The surface covered by this 65-residue minibinder is a largely hydrophobic face of β-strands on YfaZ, bordered by loops carrying arginines and other polar residues. The binder lays two helices across the strands, and its connecting loop follows one edge.

Target sequence: MWFRLMGLLLLLMLFATRAAATSLDVNLSRHAVRAGLAQQLSSASLEVGGNWLHHIDDGDVLDAALHLVDVPEPGRGALELGVGGKLLFINADDPDVEGAALALGGKVRYTWPTFNRFGIGAHIYYAPAVSSLGEVKRYFEGALRAEYLILQHANVYLGVRTVRIGDDRRNETRTFDAGVLGGLRLDF

Starting binder: QEIDYEKAFDKLVAVLFRLVGEDLANGGGDNYPPPPRNPDARTEEDLEYNRRSPRLAIRIFREVL

Predicted starting complex, target first:
């Protein structure tokens, strides 16, 4: 697992360094790792991306994301907004819950104009039962992050995250991952 | 090799606090503009900084893992 994870991260970094308007986001909680890529499409204010959340005990959640984004030009801004959705593929373990969902939500990032190295970010996504398939009947994801621009193109951050999955077979909602996370975002 | 996620997380938090603290101590709290996300507006200096970001990421994860 470790070697494949390191190899995947290196491959993603190599791809991201060759692609313009791309970001790579990687974080770790006490029991999970998350890696994601996003690319802004130049003229449409659209961002496409994907994420993999791997929990040591609870399994995997893979998503493909699409957002309408407000990107200040030329790269200056106190407020960044995105609204959109995720198509989720869920393979949770203990107990086994497999399915898919379409979640809607958004993300925000604010940086202080007088101290633009420091910022906060948040995101929230929800999939109701009607947009959930298989053994999944609902999905909720939320996070809040404090971010610091350590290099001109790199942010490090600490935050909190919760990911909750509705189990249709057992008619209950479980927490897939919750707690403190730390990570980094690279912008290319 | 198996990853001890709890140990790796603890190391990551420590590394992040250390890096931010060192940057602040070296005048990193000074305001400066973020780089443009539009690739046509990026300078050669911005592109060189893009190469530094992956190196920092690799260093962090080698220390943590």
């Amino acid at each position: 697992m470790w070697f494949r994870l390191m190899g995947l991260l290196l491959l993603l970094m190599l791809f991201a360094t060759r692609a313009a308007a791309t970001s790579l986001d990687v974080n770790l909680s006490r029991h999970a790792v998350r890696a994601g890529l996003a690319q802004q499409l130049s003229s449409a204010s659209l961002e496409v991306g994907g994420n993999w959340l791997h929990h040591i005990d609870d399994g995997d959640v893979l998503d493909a994301a699409l957002h309408l984004v407000d990107v200040p030009e030329p790269g200056r801004g106190a407020l960044e907004l995105g609204v959109g959705g995720k198509l989720l593929f869920i393979n949770a373990d203990d107990p086994d819950v497999e399915g898919a969902a379409l979640a809607l939500g958004g993300k925000v990032r604010y940086t202080w104009p007088t101290f633009n190295r420091f910022g906060i970010g948040a995101h929230i996504y929800y999939a109701p039962a009607v947009s959930s398939l298989g053994e999944v009947k609902r999905y909720f994801e939320g996070a809040l992050r404090a971010e610091y621009l350590i290099l001109q193109h790199a942010n490090v951050y600490l935050g909190v995250r919760t990911v909750r999955i509705g189990d249709d077979r057992r008619n209950e909602t479980r927490t897939f991952d919750a707690g403190v996370l730390g990570g980094l975002r690279l912008d290319f | 090799q198996e990853i001890d996620y709890e140990k790796a997380f603890d190391k990551l938090v420590a590394v992040l606090f250390r890096l931010v603290g060192e940057d602040l101590a070296n005048g990193g709290g000074d305001n400066y503009p973020p780089p443009p996300r539009n690739p046509d507006a990026r300078t050669e200096e911005d592109l060189e900084y893009n190469r530094r970001s992956p190196r920092l990421a690799i260093r962090i994860f080698r220390e943590v893992l």

Nothing here comes from measurement: every structure and every effect on binding is predicted. Each candidate adds mutations to the incumbent, the best binder so far.

## Candidate 1: A25L, G29I, N50L

Binder Ala25 has no steady contact, Gly29 grazes the target around Phe115, and Asn50 rests on target His153 and Phe188. Introducing these mutations increases predicted affinity, and all three carry forward.

Leu25 still lacks a steady partner, Ile29 settles against target Phe115, and Leu50 keeps its predecessor's neighbors. Hydrophobic side chains plausibly suit these aromatic patches, though no single mutation can take the credit.

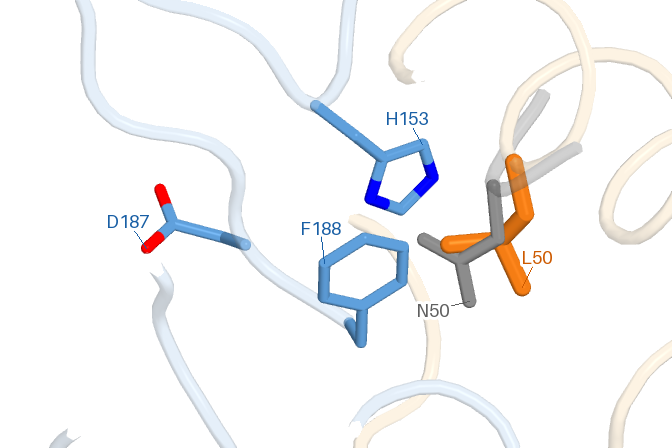
N50L beside target His153, Asp187 and Phe188, with the old side chain gray, the new one orange and target residues blue. Each close-up shows one of several predicted models, with close polar atoms joined by dashes; a bond that most other predictions lack is treated as absent in the text.

## Candidate 2: F9H, L16I, P35I, Y49S

Binder Phe9 lies across target residues 28–30, Val180 and Leu181. Leu16 meets target Val156 and Gly182, while Pro35 and Tyr49 touch target His153 and Gln152, respectively. This variant is expected to outbind the incumbent, and replaces it.

His9 hydrogen-bonds to the target's Val180 backbone, Ile16 adds target Leu158, Ile35 keeps the same partner, and Ser49 hydrogen-bonds to target Gln152. Both the polar bonds and the extra packing may contribute.

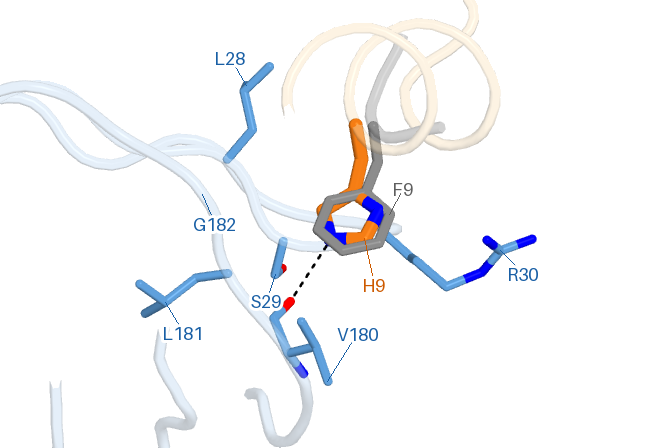
F9H among target Leu28, Ser29, Arg30 and Val180.

## Candidate 3: A8I, H9L, L12F

Binder Ala8 skims target Leu28, His9 bonds to target Val180, and Leu12 covers target Leu28 and Gly182. Under these mutations the modelled interface weakens, so the incumbent stays.

Ile8 reaches target Leu28 and Phe12 shifts to target Gly182 and Gly183, but leucine cannot supply histidine's hydrogen bond. Binder Glu6 and Asp10 also lose bonds to target Arg30, suggesting that the hydrophobic replacements disturb this polar anchor.

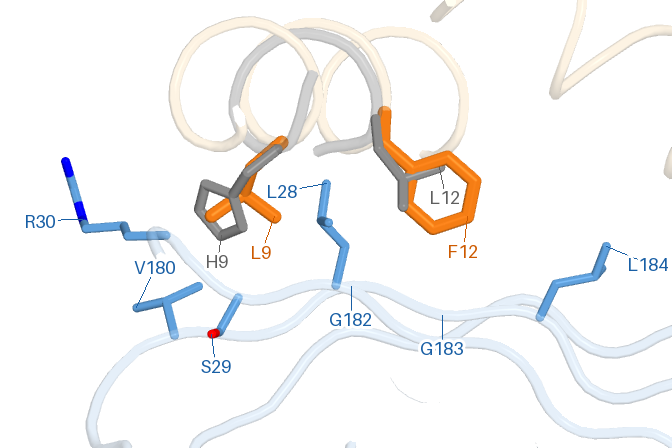
H9L and L12F near target Leu28, Arg30, Val180 and Gly182.

## Candidate 4: Q1I, E6P, L50V, L65F

Binder Gln1 brushes the target's N-terminus, Glu6 bonds to target Arg30 and His31, Leu50 covers target His153 and Phe188, and Leu65 touches target Trp2. Introducing this set lowers predicted affinity, and it is dropped.

Ile1 has no steady contact, Val50 keeps the same partners, and Phe65 moves to target Leu28. Pro6 is the likeliest culprit: lacking both charge and a backbone NH, it forfeits glutamate's salt bridge and hydrogen bonds.

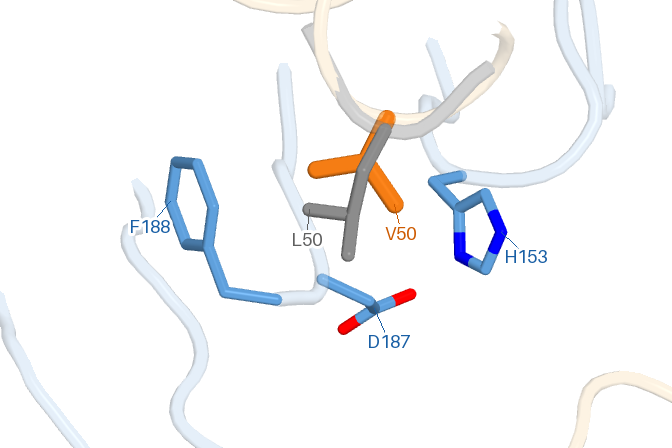
L50V beside target His153, Asp187 and Phe188.

## Candidate 5: F17I, P34L, S49Y

Binder Phe17 leans on target Leu158 and Pro34 on target Pro74 and Gly75. Ser49 and the Pro34 backbone both bond to target Gln152. Given these mutations, binding is expected to roughly equal that of the incumbent, which stays.

Ile17 scarcely reaches target Leu158, Leu34 retains target Pro74, and Tyr49 rests against target Gln152 without bonding. New contacts elsewhere may offset the losses.

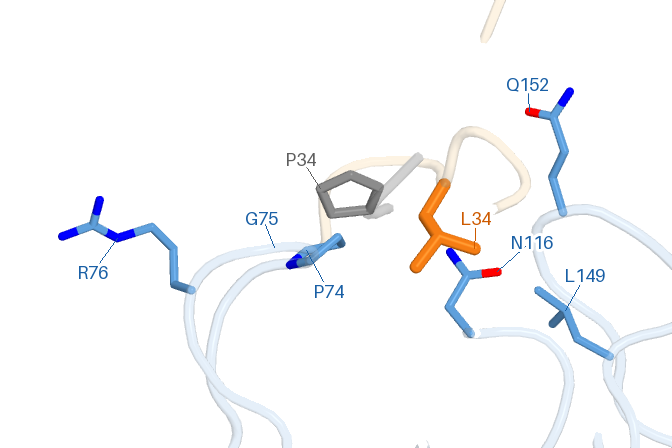
P34L near target Pro74, Gly75 and Gln152.

## Candidate 6: I16L, S49A, L65F

Binder Ile16 spans target Val156, Leu158 and Gly182, Ser49 bonds to target Gln152, and Leu65 meets target Trp2. Under this set the interface is predicted to weaken, so nothing is kept.

Leu16 loses target Leu158, Ala49 has no hydroxyl to bond with, and Phe65 only grazes target Leu28. Any of these could account for the decline.

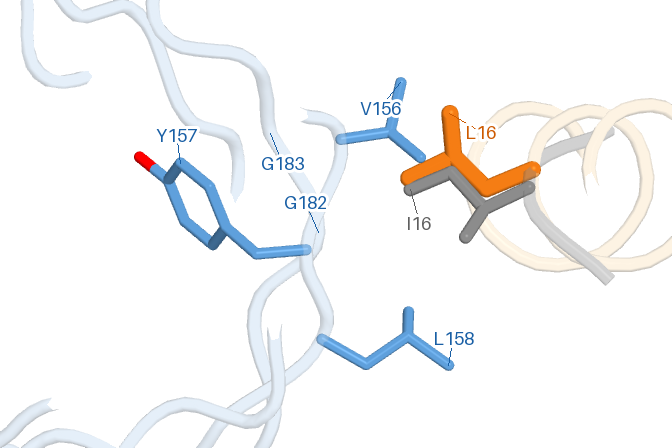
I16L against target Val156, Leu158 and Gly182.

## Candidate 7: F17L

Binder Phe17, in the first helix, contacts target Leu158. Introducing leucine leaves predicted affinity about unchanged, and the incumbent stands. Leu17 holds the same contact, so the aromatic ring seems dispensable.

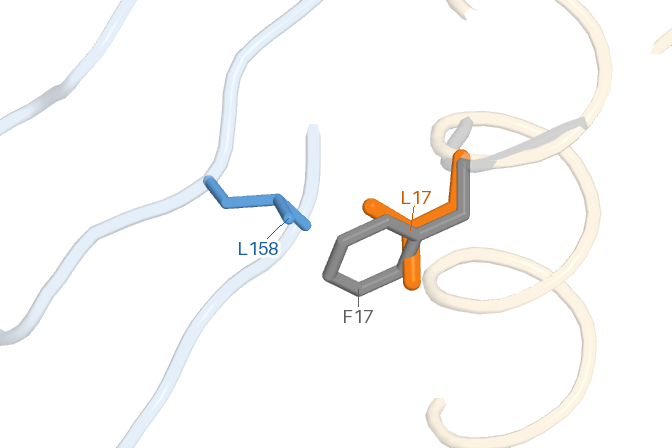
F17L beside target Leu158.

## Candidate 8: Y5E, P54Y, L56F

Binder Tyr5 covers target residues 31–33 and Ile56, Pro54 touches target Phe188, and Leu56 meets target Ile150 and Leu151. The variant is expected to bind about as well as the incumbent, and is not adopted.

Tyr54 trades Phe188 for the target's N-terminal helix, including Met13, and Phe56 spreads farther across the strands. Glu5 loses target Ala32 and Val33, so gains and losses may cancel.

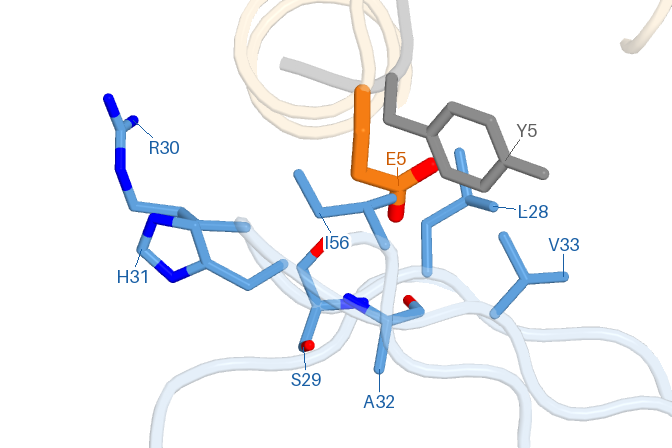
Y5E near target His31, Ala32, Val33 and Ile56.

## Candidate 9: P39D

Pro39, in the binder's loop, touches target Ala20. Under P39D the modelled interface becomes neither appreciably stronger nor weaker, so proline stays. Asp39 has no steady partner, which suggests the original contact is worth little.

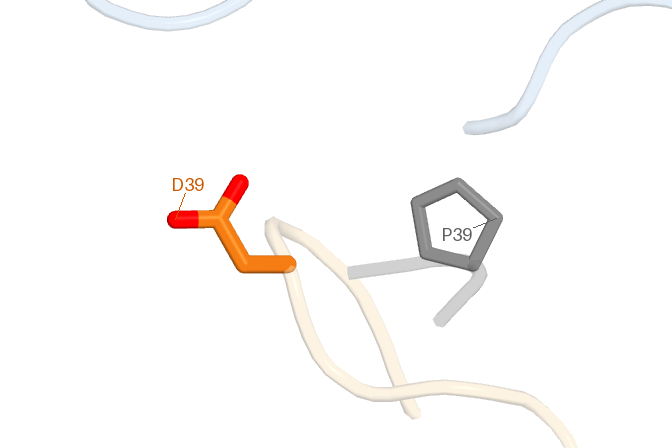
P39D with the old binder laid onto the new pose, and no target residue close enough to draw.

## Candidate 10: I16L, D23H, I29F, L50Q

Binder Asp23 forms a salt bridge with target Arg117 and a hydrogen bond with target Tyr148. Ile16 sits on the strands, Ile29 now only skims target Phe115 and Arg117, and Leu50 covers target His153 and Phe188. Introducing these mutations sharply reduces predicted affinity, and they are discarded.

His23 makes hydrogen bonds but no salt bridge, Leu16 loses target Leu158, and Gln50 loses target Phe188. The missing charge and hydrophobic cover probably outweigh Phe29's closer contact with target Phe115.

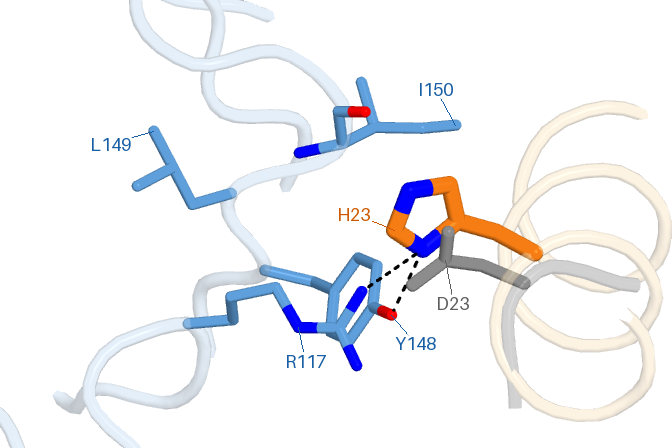
D23H among target Arg117, Tyr148 and Ile150.

## Candidate 11: S49Y

Binder Ser49, in the second helix, hydrogen-bonds to target Gln152. Given S49Y alone, binding is expected to fall short of the incumbent's, so serine stays.

Tyr49 hardly reaches Gln152, and binder Pro33 and Pro34 lose contacts with it too. A small hydroxyl side chain apparently fits better. The accompanying mutations in candidate 5 may have masked this cost.

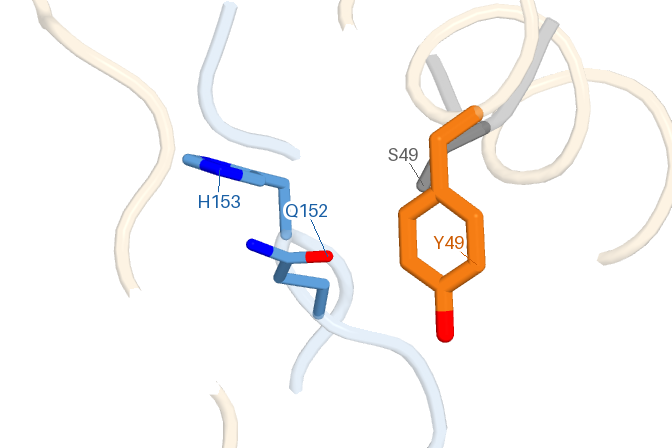
S49Y beside target Gln152 and His153.

## Candidate 12: P39F

Binder Pro39 rests against target Ala20. Under P39F the predicted interface is about as strong as before, and the incumbent remains. Phe39 finds only that same alanine, so its ring seems to add little.

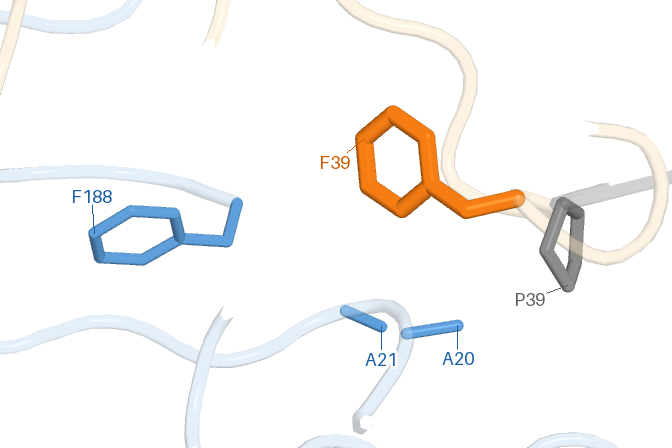
P39F near target Ala20, Ala21 and Phe188.

## Candidate 13: Y5K, L24F, N31Q, P34V

Binder Tyr5 covers target residues 31–33 and Ile56, and Leu24 meets target Phe115 and Tyr148. Asn31 bonds to the target backbone at Pro113, Phe115 and Asn116, while Pro34 contacts target Pro74, Gly75 and Gln152. Introducing this set causes a large drop in predicted affinity, and it is rejected.

Lys5 shifts toward the target's N-terminus and Phe24 loses target Tyr148. Gln31 bonds only to target Pro113, and Val34 keeps only target Pro74. The damage may be cumulative.

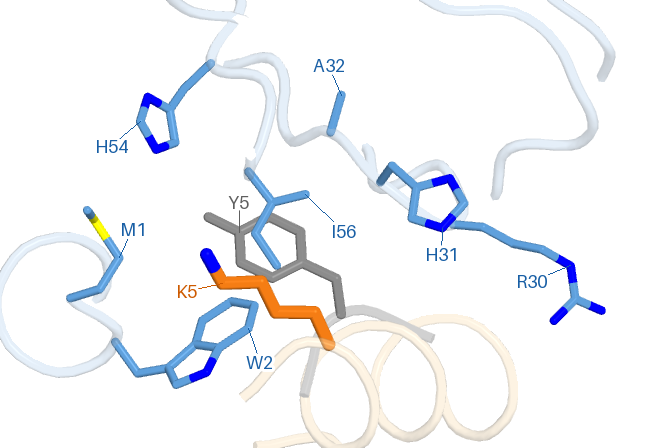
Y5K among target Met1, Trp2, His31, Ala32 and Ile56.

## Candidate 14: P54I

Binder Pro54, in the second helix, touches target Phe188. Given P54I, the variant is expected to surpass the incumbent in binding, and takes its place.

Ile54 keeps Phe188 and adds target Met13, whereas tyrosine in candidate 8 reaches Met13 but gives up Phe188. Bridging both probably helps, and removing a helical proline may too.

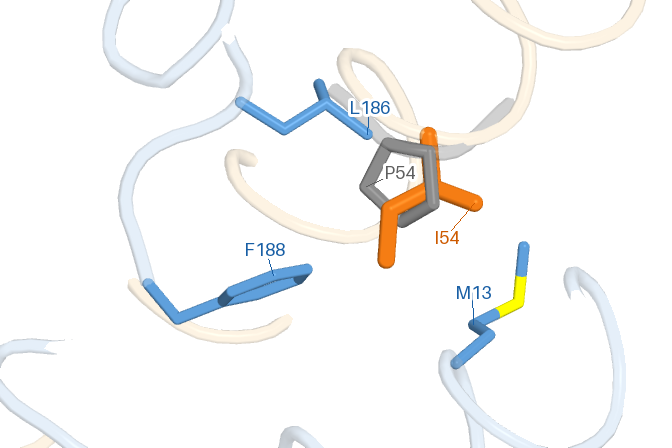
P54I beside target Met13, Leu186 and Phe188.

## Candidate 15: D30Q

Binder Asp30 bonds to target Arg117 through its backbone. Under D30Q the modelled interface keeps about the same strength, and aspartate stays. Gln30 merely brushes Arg117, so that bond appears expendable.

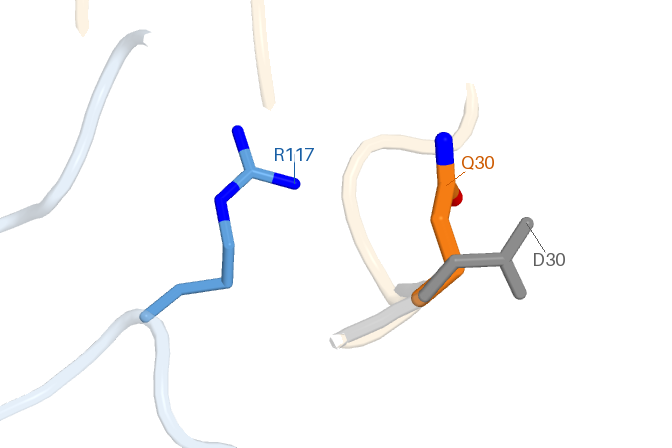
D30Q beside target Arg117.

## What the predictions favor

The best design is candidate 14, predicted to bind far better than the start. It carries F9H, L16I, A25L, G29I, P35I, Y49S, N50L and P54I.

Final binder: QEIDYEKAHDKLVAVIFRLVGEDLLNGGIDNYPPIPRNPDARTEEDLESLRRSIRLAIRIFREVL

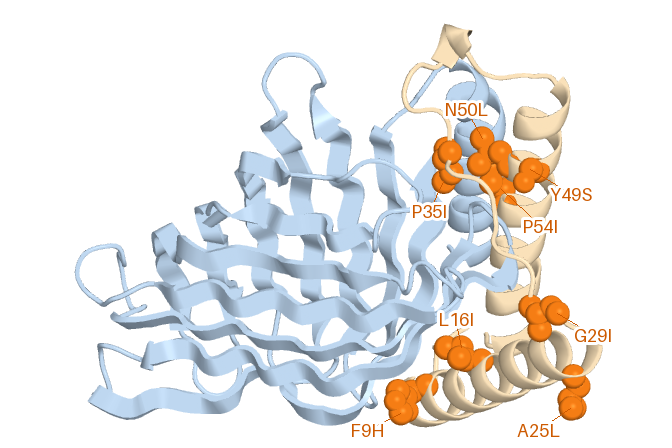
The final complex, with the target pale blue, the binder pale orange and side chains that differ from the start as orange spheres.

The predictions favor a hydrophobic center. Binder Leu12 and Ile16 cover the strands, Leu50 meets target His153 and Phe188, and Ile54 links target Phe188 and Met13.

Around it they favor specific polar partners: acids at binder positions 6 and 10 for target Arg30, Asp23 for target Arg117, His9 and Asn31 for the target backbone, and Ser49 for target Gln152. Of these preferences, only Ile54 and Ser49 are isolated by single mutations; the others are inferred from contacts and grouped changes.

Binder positions 17, 30 and 39 tolerate the replacements tried. The predictions argue against tyrosine at 49, and against sets of mutations that remove the acid at 6 or 23 or give up hydrogen bonds to the target backbone.